# Tuning a helical minibinder against oligoribonuclease

Target, oligoribonuclease: MRESTVSMAEAEAQTLEFIKLWVPERSSPICGNSICQDRRFLYRHMPTLENYFHYRNLDVSTLKELAARWSPELKFKKGSTHLALDDIRESIAELRFYREHFIKA

Starting binder, 91 residues: SAEFALRAMEAAMLLLQINAKIYALLQGGGESEKEEAEEMEELISELLKEVEKELKKAKKAKDKDEKEIKALKIMIKILKTLKKLVRAKKQ

The predicted pose of the binder on its target:
């Protein structure tokens, strides 16, 4: 318990240190894919980090929904794995895919 | 710098999701938890390798971006911390 609690607190503090390089307090949404669960975890278990962000979200699943409606020929190809941990890699790849092919950036 | 800003956003998304999934792993039970911990450690190790490579590139760049170098060093610290947490779960 003590080691785990200190390590999670370290992870929160270090992640916040990283975010502060780019974003002033309460000025950027939380980014993710289907963020509901992630924001709930942060609110409960990393509240300092959660409170640092603006209440709005930048959700990759919203881009997916828009692409399906406005550019239905555009398909992101998911990997063949069914393991939960690969979702993180796929979410980042999906965001990059929409940046490259759907969003004018 | 739009490209660099997007990379920072992707890194933040990655770190937030990793934090959330590791916390869920530490709270969960069951037989699949060992497999998930092993896969998470592999993911963290792969990311750590990528970030360390990017740090070497950033340090050798002619026009060094001190903000990028600092960010990469912090990301390495975070990934090492998360790796310890996952390895403790595997014991």
């Amino acid at each position: 318990m003590r080691e785990s609690t200190v390590s999670m607190a370290e992870a929160e503090a270090q992640t916040l240190e990283f975010i502060k390089l780019w974003v002033p307090e309460r000025s950027s949404p939380i980014c993710g894919n289907s963020i509901c669960q992630d924001r709930r975890f942060l609110y409960r278990h990393m509240p300092t980090l959660e409170n640092y962000f603006h209440y709005r979200n930048l959700d990759v699943s919203t881009l997916k929904e828009l692409a399906a409606r406005w550019s239905p020929e555009l398909k992101f190809k998911k990997g063949s794995t069914h393991l939960a941990l690969d979702d993180i890699r796929e979410s980042i790849a999906e965001l990059r895919f929409y940046r490259e092919h759907f969003i004018k950036a | 710098s739009a490209e660099f800003a997007l990379r920072a956003m992707e890194a933040a998304m990655l770190l937030l999701q990793i934090n959330a999934k590791i916390y869920a792993l530490l709270q969960g039970g069951g037989e699949s938890e060992k497999e998930e911990a092993e896969e998470m450690e592999e993911l963290i190790s792969e990311l750590l390798k990528e970030v360390e490579k990017e740090l070497k590139k950033a340090k050798k760049a002619k026009d060094k971006d001190e903000k990028e170098i600092k960010a990469l060093k912090i990301m390495i610290k975070i990934l090492k911390t998360l790796k310890k947490l996952v390895r403790a779960k595997k014991q």

The target site is mostly helical, with strand residues at I30–G32. It mixes hydrophobic side chains, including F18, W22, F41 and I88, with charged ones such as D38 and R96. The starting binder has no reliably predicted position on it. All structures and outcomes here are computed, and none comes from an experiment.

## A12→Q

What happens when a small alanine in binder helix 1 becomes glutamine? The modelled interface improves, and the replacement is kept. The binder now takes a defined position, with Q12 against target I19, C31 and F53 and hydrogen-bonded to the C31 backbone. An amide that reaches this strand plausibly anchors the helix.

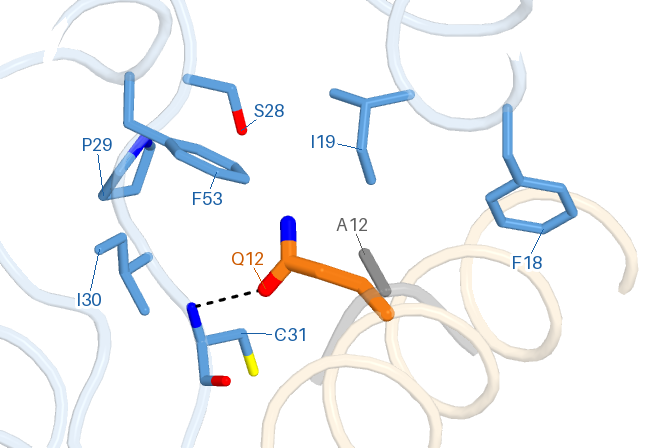
A12→Q near target I19, C31 and F53, with the old side chain gray, the new one orange and target residues blue. These views use one predicted model apiece and draw its polar contacts as dashes; the discussion ignores those that don't recur across predictions.

## L14→R

Does arginine suit this leucine position in helix 1? It is predicted to impair binding, so leucine stays. Both touch target I88, but the variant loses contacts from other binder residues to target F41, I88 and W22, despite a new hydrogen bond from binder Q12 to the target P29 backbone. A charge beside hydrophobic surface may shift the helix.

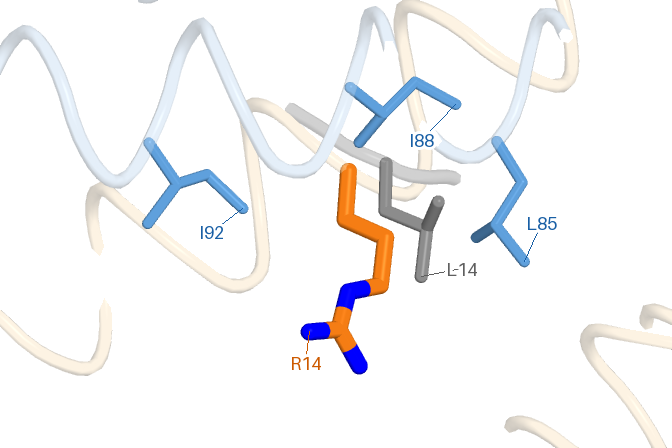
L14→R beside target L85, I88 and I92.

## Q12→A + L16→A + K67→E

How do two alanines in helix 1 and a charge reversal in helix 3 fare? The modelled interface deteriorates sharply, leaving no dependable placement. The replacements remove the Q12 amide, the L16 packing against target L49 and F53, and the lysine that meets target L21 and W22. Alanine at 12, as in the start, might be enough to explain this, but the effects are not separated.

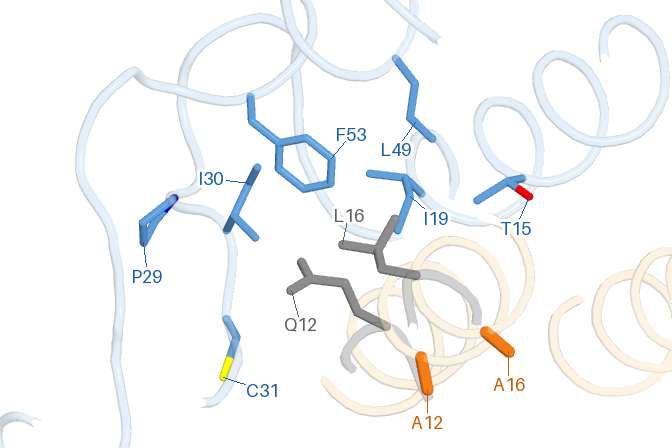
Q12→A + L16→A, laid onto the earlier design's pose, near target C31, L49 and F53.

## I78→P

What does proline do in helix 3? Predicted binding is greatly impaired, and the binder's position becomes uncertain. I78 rests against target Q14 and T15. Proline lacks the backbone NH that a helix uses, so it probably disturbs both the helix and that packing.

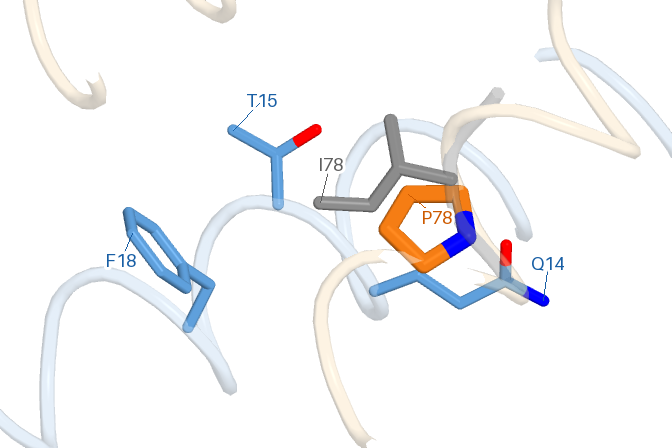
I78→P near target Q14, T15 and F18.

## K21→Y

Does exchanging a helix 1 lysine for an aromatic ring matter? The modelled interface is about as good as before, and lysine stays. Contact moves from target I88 to A84, apparently an even trade.

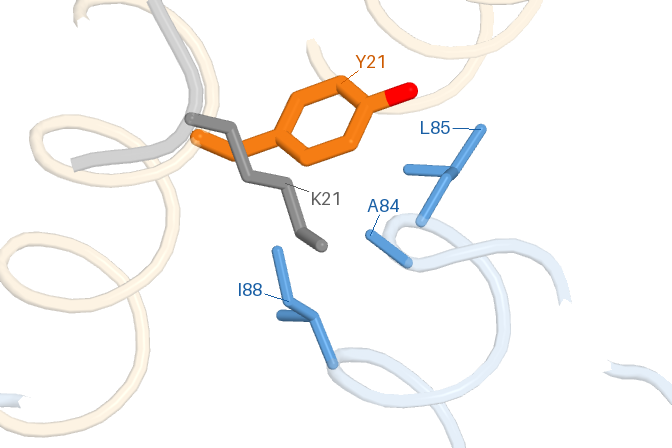
K21→Y beside target A84, L85 and I88.

## Q12→Y

How does tyrosine compare with glutamine at position 12? It severely impairs predicted binding, and no reliable arrangement emerges. The bulky ring probably cannot reproduce glutamine's fit and hydrogen bond at target C31. Together with the alanine result, this suggests that both shape and bonding matter.

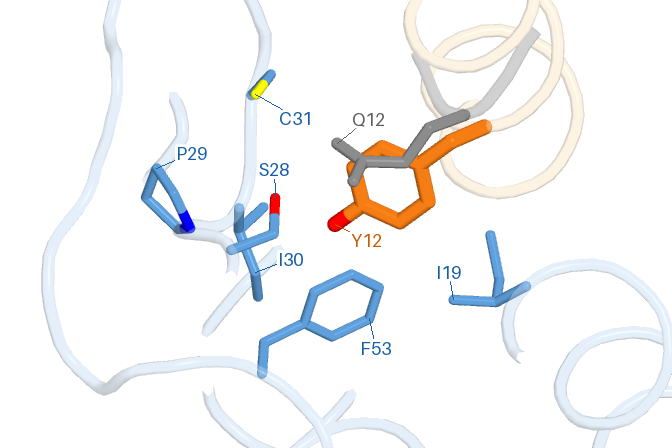
Q12→Y near target I19, C31 and F53.

## Y23→F

What if this helix 1 tyrosine loses its hydroxyl? Predicted binding hardly changes, and tyrosine is retained. Phenylalanine gives up the hydrogen bond to target H45 but still lies against M8, F41 and H45, suggesting that the ring does most of the work.

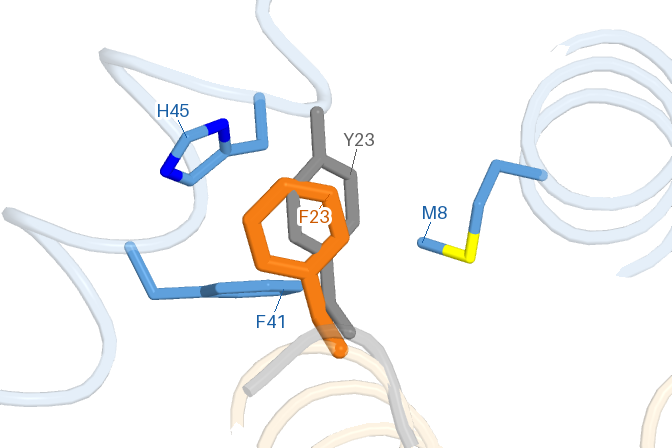
Y23→F among target M8, F41 and H45.

## I22→V

What comes of trimming one carbon from a helix 1 isoleucine? The modelled interface improves, making this variant the best design so far. Either side chain only grazes target M8, while binder L82 newly reaches that methionine. The helices may settle differently, though position 22's own contacts do not explain the gain.

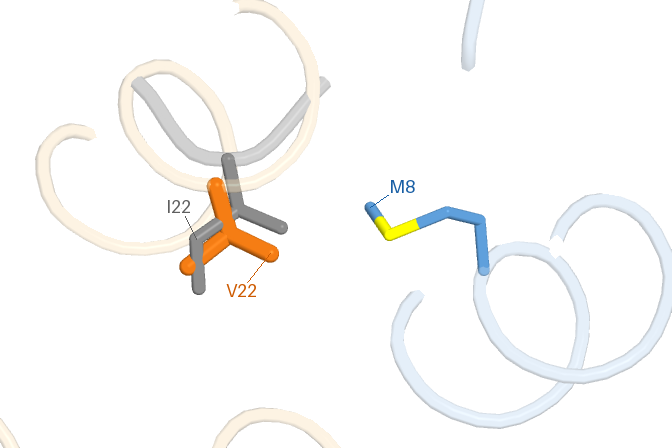
I22→V near target M8.

## E3→Q + E10→L + K67→A

What follows from removing three charges across helices 1 and 3? Predicted binding suffers badly. Binder E3 loses its salt bridges to target R96 and R99, and position 10 keeps target I92 but loses its bridge to R96. Alanine at 67 gives up target W22 and the hydrogen bond to the L21 backbone. Lost charge pairing is a likely contributor, though no replacement is isolated.

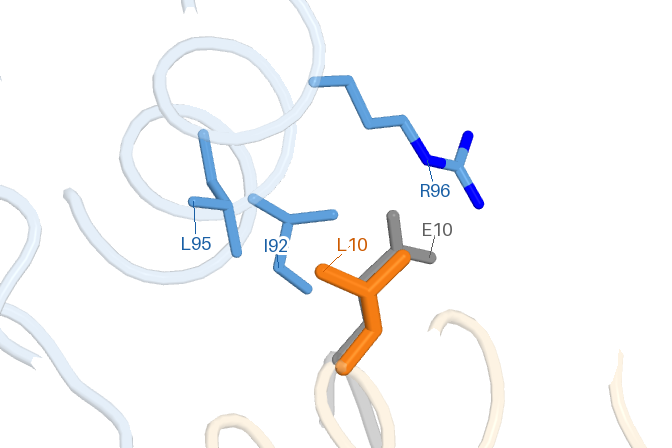
E10→L beside target I92, L95 and R96.

## A20→I

How does a larger, branched side chain fare at this helix 1 position? It is predicted to improve binding and is carried forward. Alanine touches only target F41, whereas isoleucine also reaches D38 and L42, probably filling spare room. Binder Y23 gains target M46 while losing its hydrogen bond to H45.

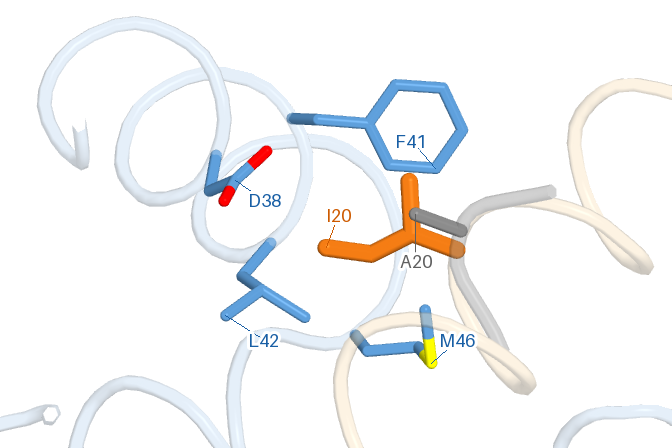
A20→I near target D38, F41, L42 and M46.

## L43→F

What if a leucine in helix 2 becomes phenylalanine? The result is a better modelled interface, and F43 is kept. Leucine meets only target L85, while the ring extends to I88 and R89. Binder K21 and M40 also gain target L85. This broader packing seems to outweigh losses elsewhere, including binder E3's salt bridge to target R96.

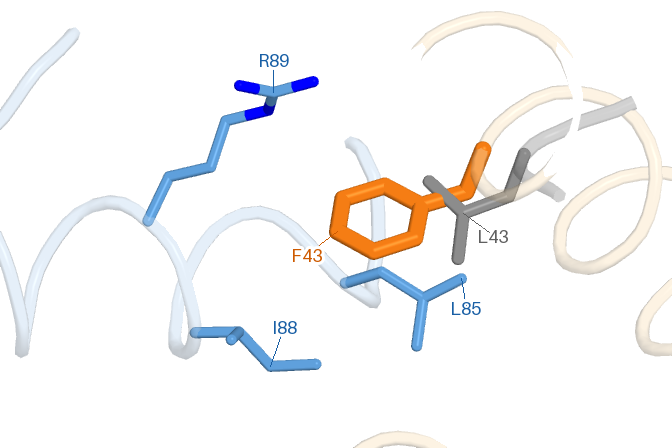
L43→F beside target L85, I88 and R89.

## A71→L

Does enlarging an alanine in helix 3 make a difference? Predicted binding stays about level, so the variant is set aside. Leucine keeps target F18 but exchanges W22 for L21, and binder K67 also loses target W22. The extra bulk appears mainly to redistribute contact.

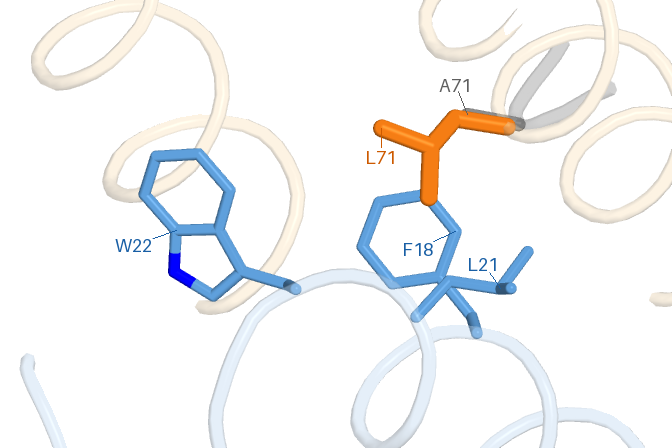
A71→L near target F18, L21 and W22.

## K67→R

How does one positive side chain compare with another in helix 3? The modelled interface holds steady, and lysine remains. Both hydrogen-bond to the target L21 backbone and touch W22, so arginine seems to do the same job, despite added packing against L21.

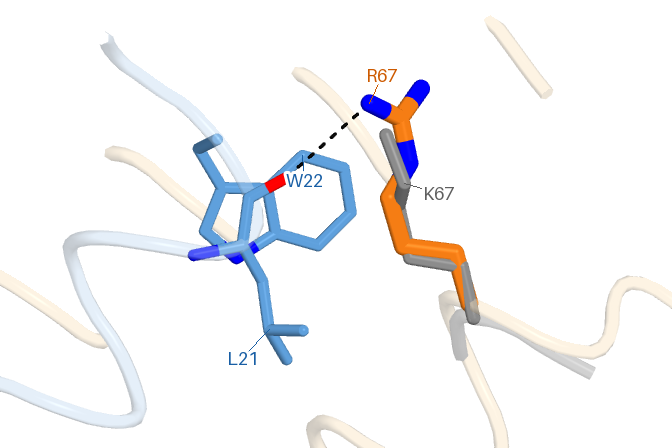
K67→R beside target L21 and W22.

## N19→L + A24→E + A71→L

What happens when leucine at 71 returns with two helix 1 replacements? Predicted binding improves, and all three enter the best design so far. L19 trades asparagine's hydrogen bond to target T15 for packing against M8, A11, T15 and M46. E24 touches target F41 as alanine does, and L71 spans target F18, L21 and W22. Leucine suits the largely nonpolar surroundings of position 19, and A71→L alone is neutral, so L19 is a plausible contributor, but the credit belongs to the combination.

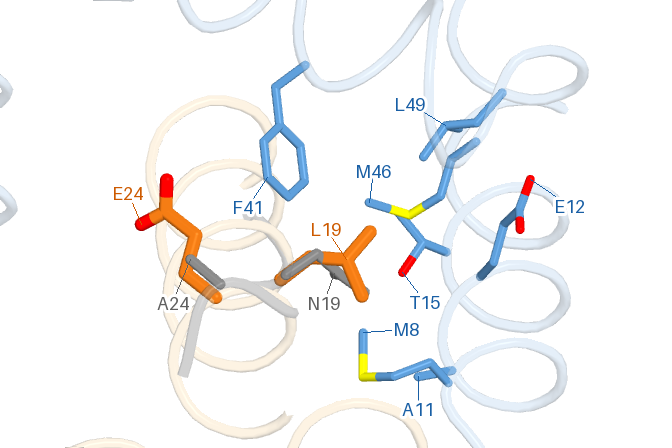
N19→L + A24→E near target M8, A11, T15, F41 and M46.

## Q12→A + L71→A + I74→Q

What do alanines at 12 and 71 do alongside a glutamine in helix 3? The modelled interface deteriorates greatly. Position 12 loses its hydrogen bond and packing around target C31, touching only F18. A71 retains only target W22, and Q74 keeps target F18 but loses E17. The strand anchor and helix 3 packing probably both weaken, in unknown proportions.

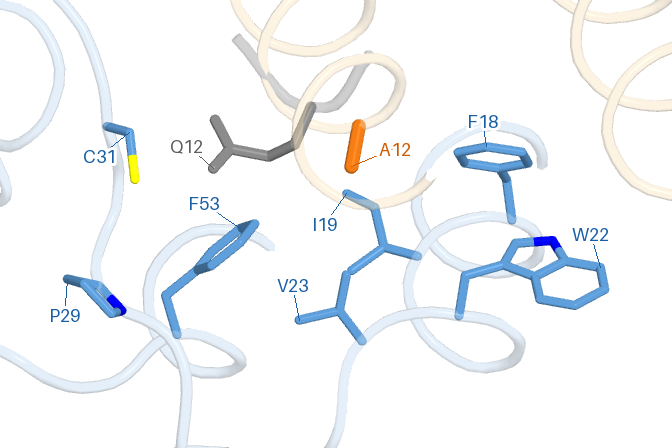
Q12→A near target F18, I19, W22, C31 and F53.

## Q17→Y + E39→F + I78→T

How does the binder respond to one replacement in each helix? Binding is predicted to be impaired, and the variant is dropped. Position 17's hydrogen bond moves from target D38 to D87, position 39 stays at the fringe, and T78 keeps target Q14 but loses T15. Binder L16 and K21 lose packing too. The redirected bond or the smaller, more polar threonine could each contribute.

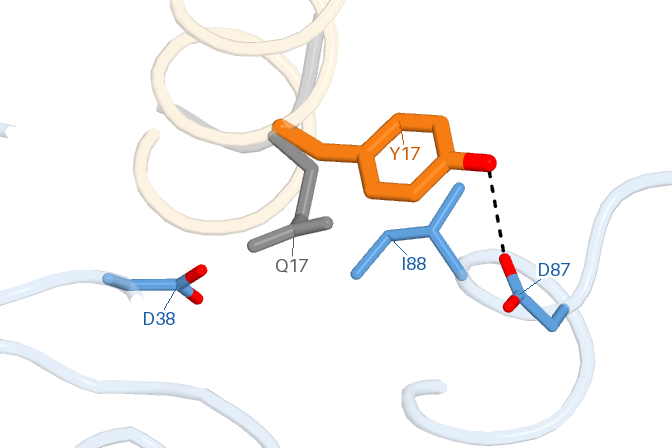
Q17→Y beside target D38, D87 and I88.

## The resulting binder and what the target favors

The best design overall: SAEFALRAMEAQMLLLQILIKVYELLQGGGESEKEEAEEMEEFISELLKEVEKELKKAKKAKDKDEKEIKLLKIMIKILKTLKKLVRAKKQ

It carries A12→Q + N19→L + A20→I + I22→V + A24→E + L43→F + A71→L. Its interface is confidently predicted and far better than that of the start.

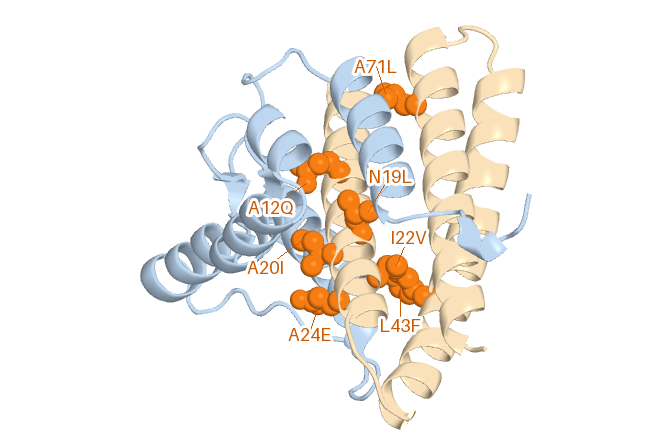
The final complex, with the target pale blue, the binder pale orange and side chains that differ from the start as orange spheres.

The predictions favor glutamine at binder position 12, bonded to the target C31 backbone. They also favor ample hydrophobic packing: isoleucine at 20 against target F41 and L42, phenylalanine at 43 against target L85 and I88, and probably leucine at 19 near target M8 and M46. Valine is preferred to isoleucine at 22 for unclear reasons, while either tyrosine or phenylalanine serves at 23.

With less certainty, since the evidence comes mostly from combined replacements, they favor acids at 3 and 10 facing the target's arginines, glutamine at 17, lysine or arginine at 67, and nonpolar side chains at 71, 74 and 78. They argue against alanine or tyrosine at 12, arginine at 14 and proline at 78.